# Minibinder replacements against a MarR family regulator

The target is a bacterial transcriptional regulator of the MarR family, and the sequence used here may be a single domain of it.

Target: MDLADRARGFLILHESADFCDDCLGKALGITAEQARTIVEGLAKSPAILRDRWTCKSCRQHTMVTRAVPNATFALGRRSRNRLGRTA

Starting minibinder, 67 residues: SIHMEIEGYNVTIEVERIIEGGIPKVIVEAWMYNPETEEEIYMKVKMPKKKFSMKLVIRYVRKQINQ

Folding the sequences together gives this model.
């Protein structure tokens, strides 16, 4: 299981909590920079939220990542003048 | 409907409560419109009612706006 799968699994296991990169890194046995690279990739998914919030573990207000509740998404984006066919 | 302005977008949020498979859930729809750029963004999310909060919805709205 690669690190991204481990990180995703950790976040899903703790789905109501936000973790900063440092605390996530400590939980996974990797550096904060490695954790950041991983979660920046994970956050491309609608199932992962990454923003400034309070870390569950260290209580600092900083960039954190969390898994979203068991949710189903539909998303759309349009620019002016036209509806995109595959936007 | 809930109306607010977030980062230059006019945001309208509607929340509907449903029961699905015996489980209370909410359907959240958000329309985000930037009058300067005329960009329109739409989001629809279904989640368990016990996991719903307006604070979480607003964090999602900001995520869509900042993509």
């Amino acid at each position: 299981m690669d690190l991204a799968d481990r990180a995703r699994g950790f976040l899903i296991l703790h789905e109501s909590a936000d973790f900063c990169d440092d605390c996530l890194g400590k939980a996974l046995g990797i550096t904060a920079e490695q954790a950041r690279t991983i979660v920046e990739g994970l956050a491309k998914s609608p199932a992962i939220l990454r923003d400034r919030w309070t870390c569950k573990s260290c209580r600092q207000h900083t960039m954190v990542t969390r898994a979203v509740p068991n949710a189903t998404f539909a998303l759309g984006r349009r620019s002016r003048n036209r509806l995109g066919r595959t936007a | 409907s809930i109306h607010m302005e977030i980062e230059g977008y006019n945001v309208t949020i509607e929340v509907e409560r449903i029961i699905e498979g015996g489980i209370p859930k909410v359907i959240v729809e958000a329309w985000m419109y930037n009058p300067e750029t005329e960009e329109e963004i739409y989001m629809k999310v279904k989640m368990p009612k016990k996991k719903f909060s307006m604070k979480l919805v607003i964090r999602y709205v900001r995520k869509q706006i900042n993509q």

The site takes in target residues E15 and D18, parts of A43 to W53, and much of the stretch from V64 to T86. All structures and binding outcomes here are computational estimates, and none has been measured. Each mutant is built on and compared with the reference, the best design so far. The first reference is the starting design, which the model cannot place reliably on the target.

## 1. L56A

Binder L56, in the helix, has no assignable partners while the pose is uncertain. Trimming it to alanine ranks lower. The mutant also lacks a reliable pose, so contacts cannot explain the drop, and leucine stays.

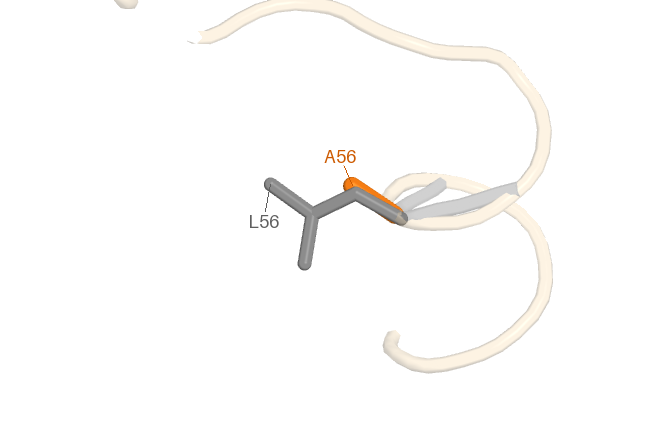
L56A, with the old binder overlaid on the new pose and no target residue near enough to draw; close-ups show old side chains in gray, new ones in orange and target residues in blue. The close-ups each come from a single predicted structure, whose polar contacts are dashed; some don't hold up in repeat predictions, and the text doesn't count them.

## 2. R59K

This replacement keeps the positive charge of binder R59, another helix residue without established contacts. The mutant underperforms in silico and is dropped. Its placement is too uncertain to supply a reason.

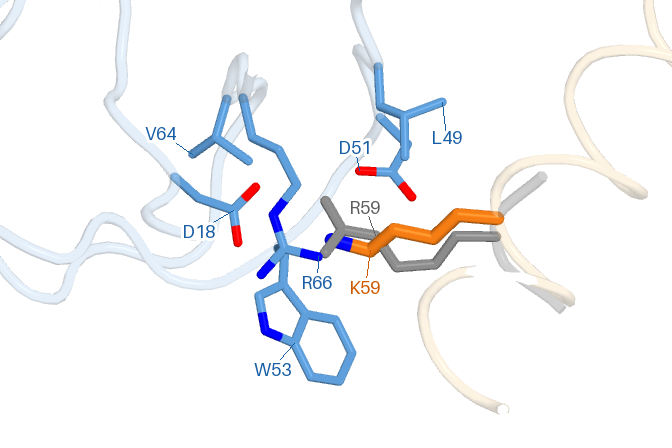
R59K with target D18, L49, D51, W53, V64 and R66.

## 3. R59K and Y60T

The same lysine now comes with threonine in place of the neighboring binder Y60, whose partners are likewise unknown. The pair ranks lower and is discarded. No dependable pose emerges to show what either replacement does.

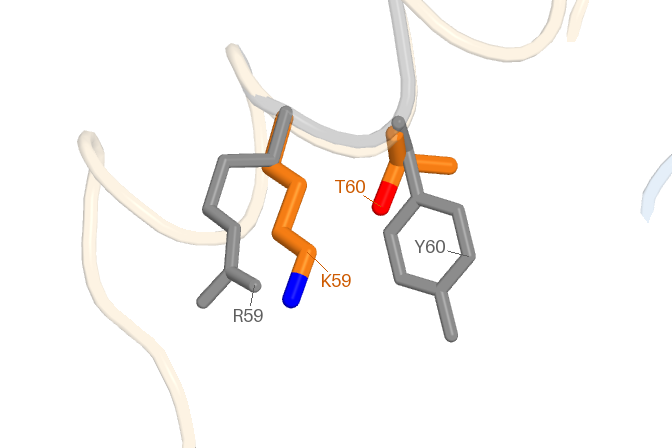
R59K and Y60T, with the old binder overlaid on the new pose and no target residue in drawing range.

## 4. E39D and K55E

One replacement shortens E39 in the binder's fourth strand, and the other reverses the charge of K55 in its helix. Neither old residue has known partners. The mutant ranks higher and becomes the reference.

The model now settles on a pose. D39 forms a salt bridge with target R77 and rests against S79, while E55 hydrogen-bonds to target W53 and lies against it. Added negative charge plausibly suits this arginine-rich site, but neither replacement can be credited alone.

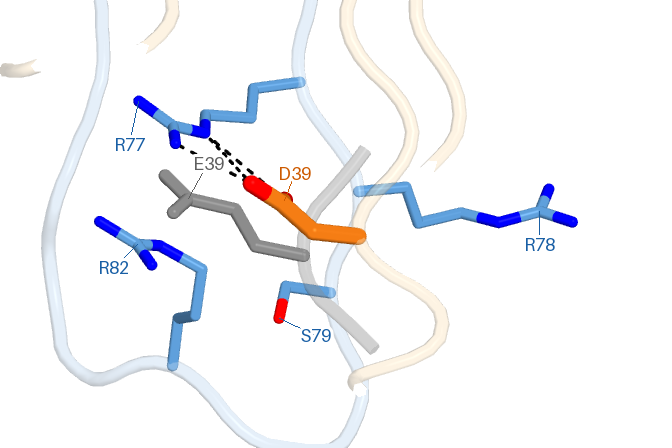
E39D with target R77, R78, S79 and R82.

## 5. Y42S

Binder Y42, in the fourth strand, shares a backbone hydrogen bond with target G76. With serine there, the mutant ranks about level, and the reference stands. The bond persists, which suggests that this strand pairing does not need the ring.

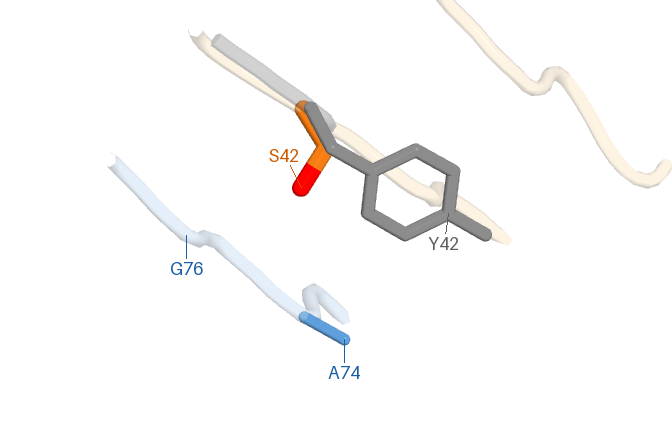
Y42S with target A74 and G76.

## 6. R59E

Binder R59 now makes salt bridges with target D18 and D51 and lies against L49 and W53, close to the target's like-charged R66. Glutamate is expected to reduce affinity sharply and is rejected. The pose becomes unreliable, probably because an acid now faces the carboxylates that arginine paired with.

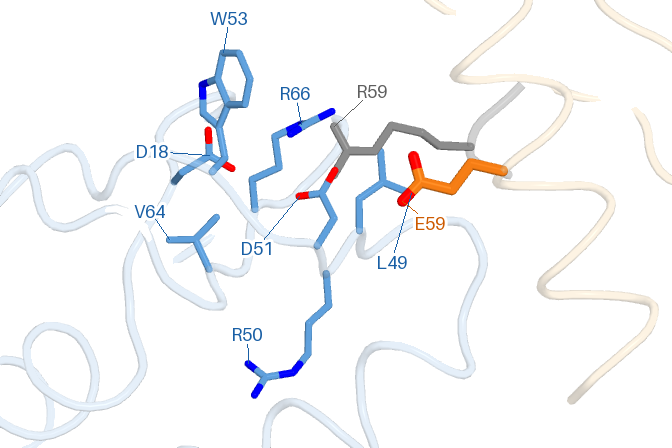
R59E among target residues including D18, L49, D51, W53 and R66.

## 7. K51N

Binder K51, in a loop, leans on target E15 and forms a salt bridge with it. The asparagine mutant outperforms the reference in silico by a wide margin and takes its place.

N51 only grazes target E15 and P69, so the contacts do not explain the gain. An exposed salt bridge can be worth little once the costs of shedding water and ordering a long side chain are paid, which may apply here.

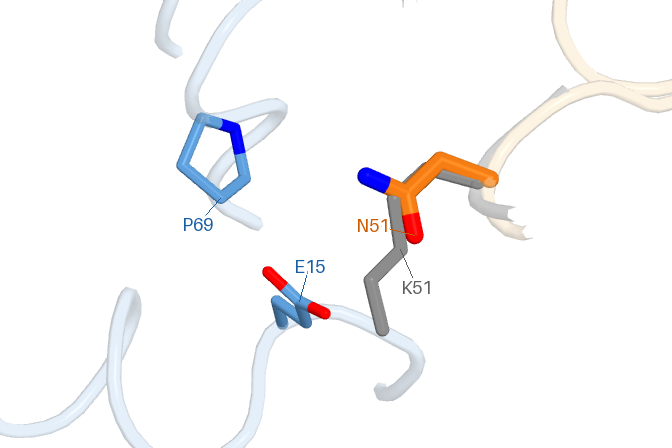
K51N with target E15 and P69.

## 8. N10D

Binder N10, in the second strand, has no lasting contact with the target. Aspartate leaves predicted affinity about the same and is not adopted. D10 also stays off the interface, which probably explains the tie. Elsewhere, binder E38 settles against target R80, and binder E40 loses its salt bridge to target R78.

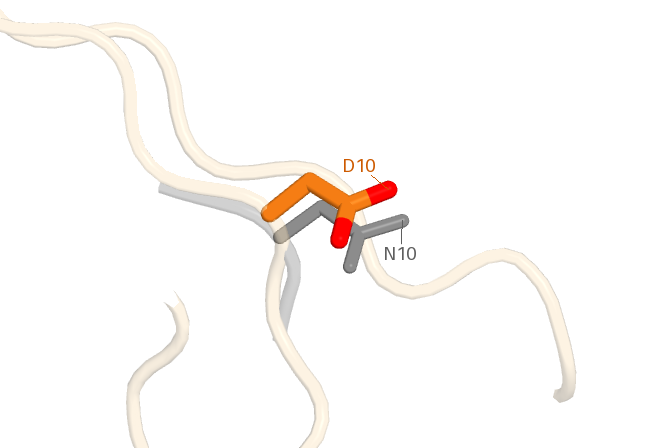
N10D, with no target residue close enough to show.

## 9. K44Y and R59K

In the binder's fourth strand, K44 pairs through its backbone with target A74; in the helix, R59 bridges target D18 and D51. With tyrosine and lysine in their respective places, the mutant is far less likely to bind, by the model, and is set aside.

It has no trustworthy pose. Lysine may be unable to span the acids as arginine's broad guanidinium group does, consistent with mutant 2, but K44Y could also contribute.

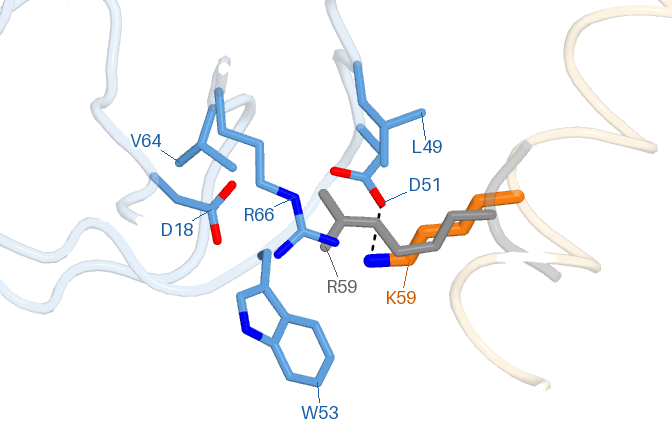
The R59K replacement of this pair, with target D18, L49, D51, W53, V64 and R66.

## 10. T37V

Binder T37, in a loop, just brushes target S79. Valine, similar in size but nonpolar, ranks about the same and is not carried forward. V37 gains a backbone hydrogen bond with target N81, and binder E38 gains backbone pairing and packing with target R80. Extending the pairing at this end seems to add little.

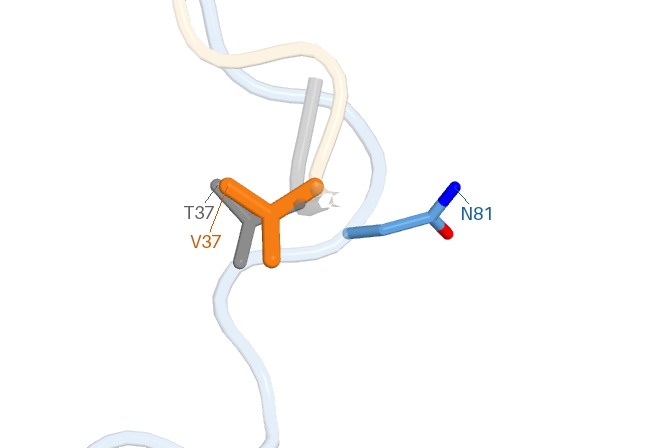
T37V with target N81.

## 11. E38N and M43Q

Both replacements fall in the binder's fourth strand, where E38 skims target R78 to R80 and M43 packs against target L75. The mutant ranks far lower and is dropped.

N38 only skims target S79 to N81, and Q43 only skims target F73 to G76. The strand appears to slip: binder D39 switches its salt bridge from target R77 to R78, and binder E40 moves its backbone bond from target R78 to S79. Losing methionine's hydrophobic contact is a plausible cause, though it is not tested alone.

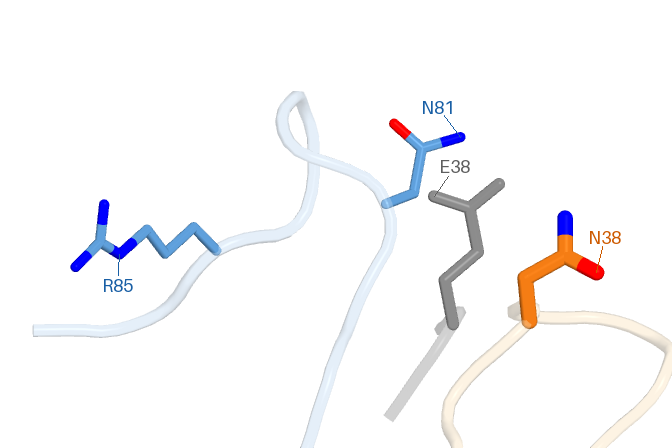
E38N with target N81 and R85.

## 12. K50A and Y60D

Binder K50, in a loop, hardly reaches target E15. Binder Y60 hydrogen-bonds to the backbone of target P46 and nestles against L49, V68 and F73. The double replacement underperforms heavily in silico and is rejected. The model can no longer place the binder reliably. A charge on that hydrophobic patch is the likelier cause, but K50A cannot be excluded.

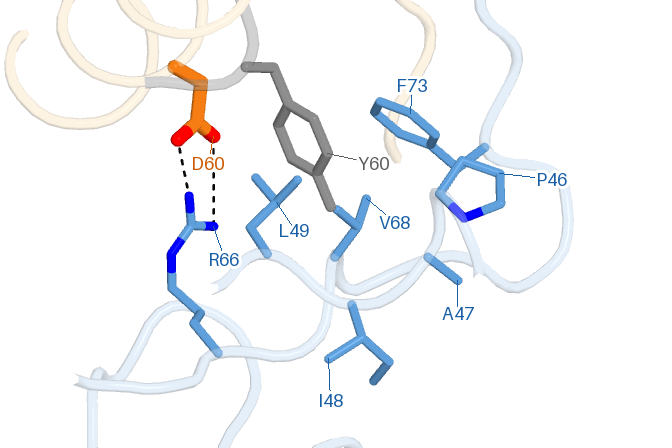
Y60D among target residues including P46, L49, V68 and F73.

## 13. Y60L

Leucine now replaces binder Y60, removing the ring and hydroxyl that meet target P46, L49, V68 and F73. This is expected to enhance affinity, and the mutant becomes the reference.

L60 packs against target F73, while binder K63 gains a hydrogen bond to the backbone of target S45 and contact with P46. Binder E40 loses its salt bridge to target R78, and binder L56 its contact with target R66. A smaller side chain that is still hydrophobic may let the helix seat K63 better.

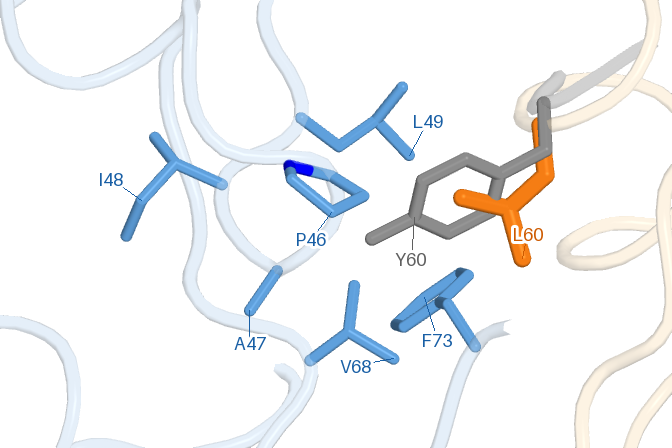
Y60L with target P46, A47, I48, L49, V68 and F73.

## 14. Q67K

The binder's terminal Q67 hydrogen-bonds through its backbone to target R77 and R82. Lysine is about as likely to bind, by the model, so glutamine stays. K67 keeps only the R77 bond, and binder K63 loses its packing against target P46. Neither lost contact seems decisive.

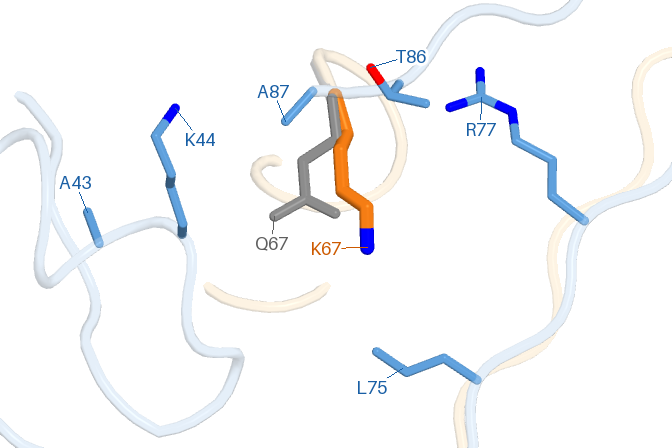
Q67K with target A43, K44, L75, R77, T86 and A87.

## 15. V45W

Binder V45, in the fourth strand, sits against target F73. Tryptophan here ranks far lower and is discarded.

W45 still touches target F73, but the packing around it changes. Binder M43 moves from target L75 to F73, while binder L56 and L60 lose target V68 and F73, respectively. New contacts from binder N51 to target E15 and P69 do not compensate. The bulky indole probably pushes the helix off the hydrophobic patch.

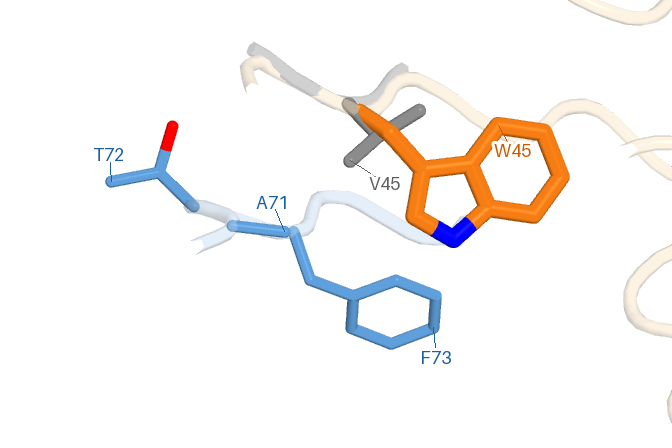
V45W with target A71, T72 and F73.

## 16. V45L

Leucine is a more modest enlargement of binder V45 against target F73. The mutant underperforms in silico, though less than tryptophan does, and valine is retained.

L45 reaches target A71 as well as F73, and binder E38 and L56 pick up target R80 and R66, respectively. However, binder E55 approaches the like-charged target D18, and binder K63 loses target P46. Both replacements at this position suggest that extra bulk disturbs the helix's fit.

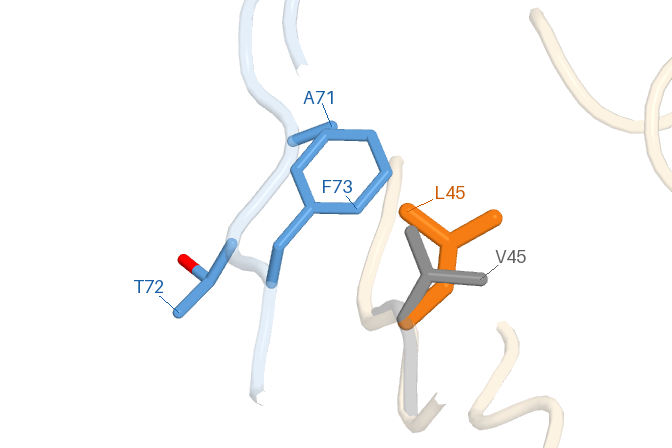
V45L with target A71, T72 and F73.

## 17. Q64H

Binder Q64, late in the helix, hydrogen-bonds through its backbone to target R77. Histidine is expected to reduce affinity and is not kept. H64 preserves that bond and adds packing against target L75, while binder E40 gains packing against target R78. These contacts leave the decline unexplained.

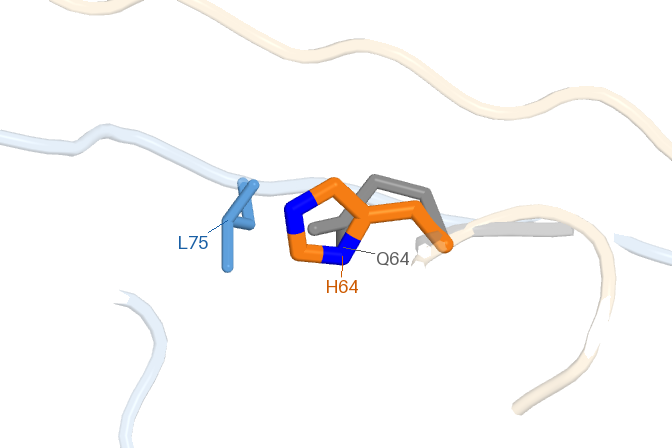
Q64H with target L75.

## 18. M43W and L56Y

Aromatic residues replace binder M43, which meets target L75 from the strand, and binder L56, which meets target V68 from the helix. The mutant is much less likely to bind, by the model, and the reference stands. No credible pose remains. The rings may overfill the interface, although their separate effects are unknown.

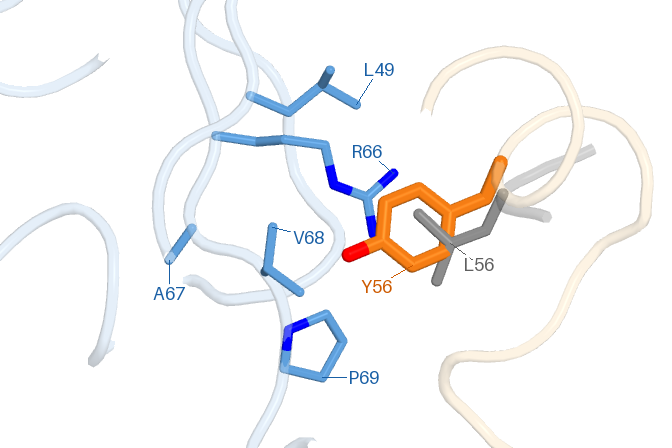
L56Y with target L49, R66, A67, V68 and P69.

## The final design and what the target favors

Mutant 13 is the best design overall. It carries E39D, K51N, K55E and Y60L, ranks far higher than the start, and has a confidently predicted interface.

Final design: SIHMEIEGYNVTIEVERIIEGGIPKVIVEAWMYNPETEDEIYMKVKMPKKNFSMELVIRLVRKQINQ

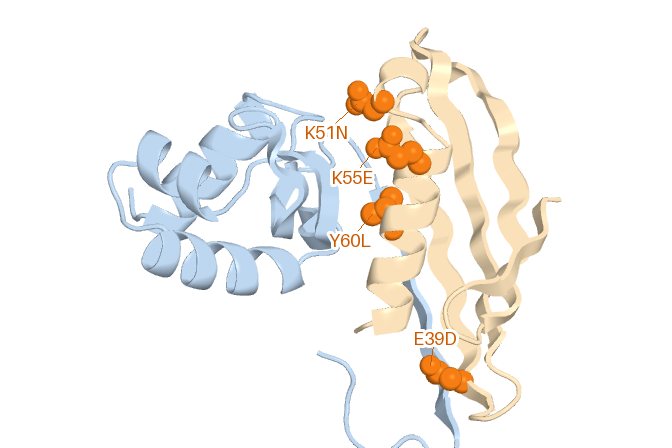
The final complex, with the target in pale blue, the binder in pale orange and the side chains that differ from the start as orange spheres.

The predictions favor a binder that pairs a strand with the target and lays a helix alongside. Binder E40, Y42, K44 and K46 make backbone hydrogen bonds with target R78, G76, A74 and T72, respectively, and position 42 tolerates a much smaller side chain. Between them, binder I41 rests on target R77, M43 on L75 and V45 on F73. From the helix, binder L56 and L60 cover target V68 and F73. Moderately sized hydrophobic side chains are preferred in this core, notably valine at 45 and leucine at 60.

Around the core, the model favors arginine at binder position 59, facing target D18 and D51. The best design also has binder K63 bonding to the target backbone at A43, S45 and I48, and asparagine rather than lysine at binder position 51. Binder D39 and E55, tested only together, supply acids beside target R77 and W53.

The predictions argue against lysine or glutamate at binder position 59, larger residues at 45, alanine at 56 and histidine at 64. Less directly, the double mutants warn against a charge at 60, a polar residue at 43, and large aromatics at 43 and 56.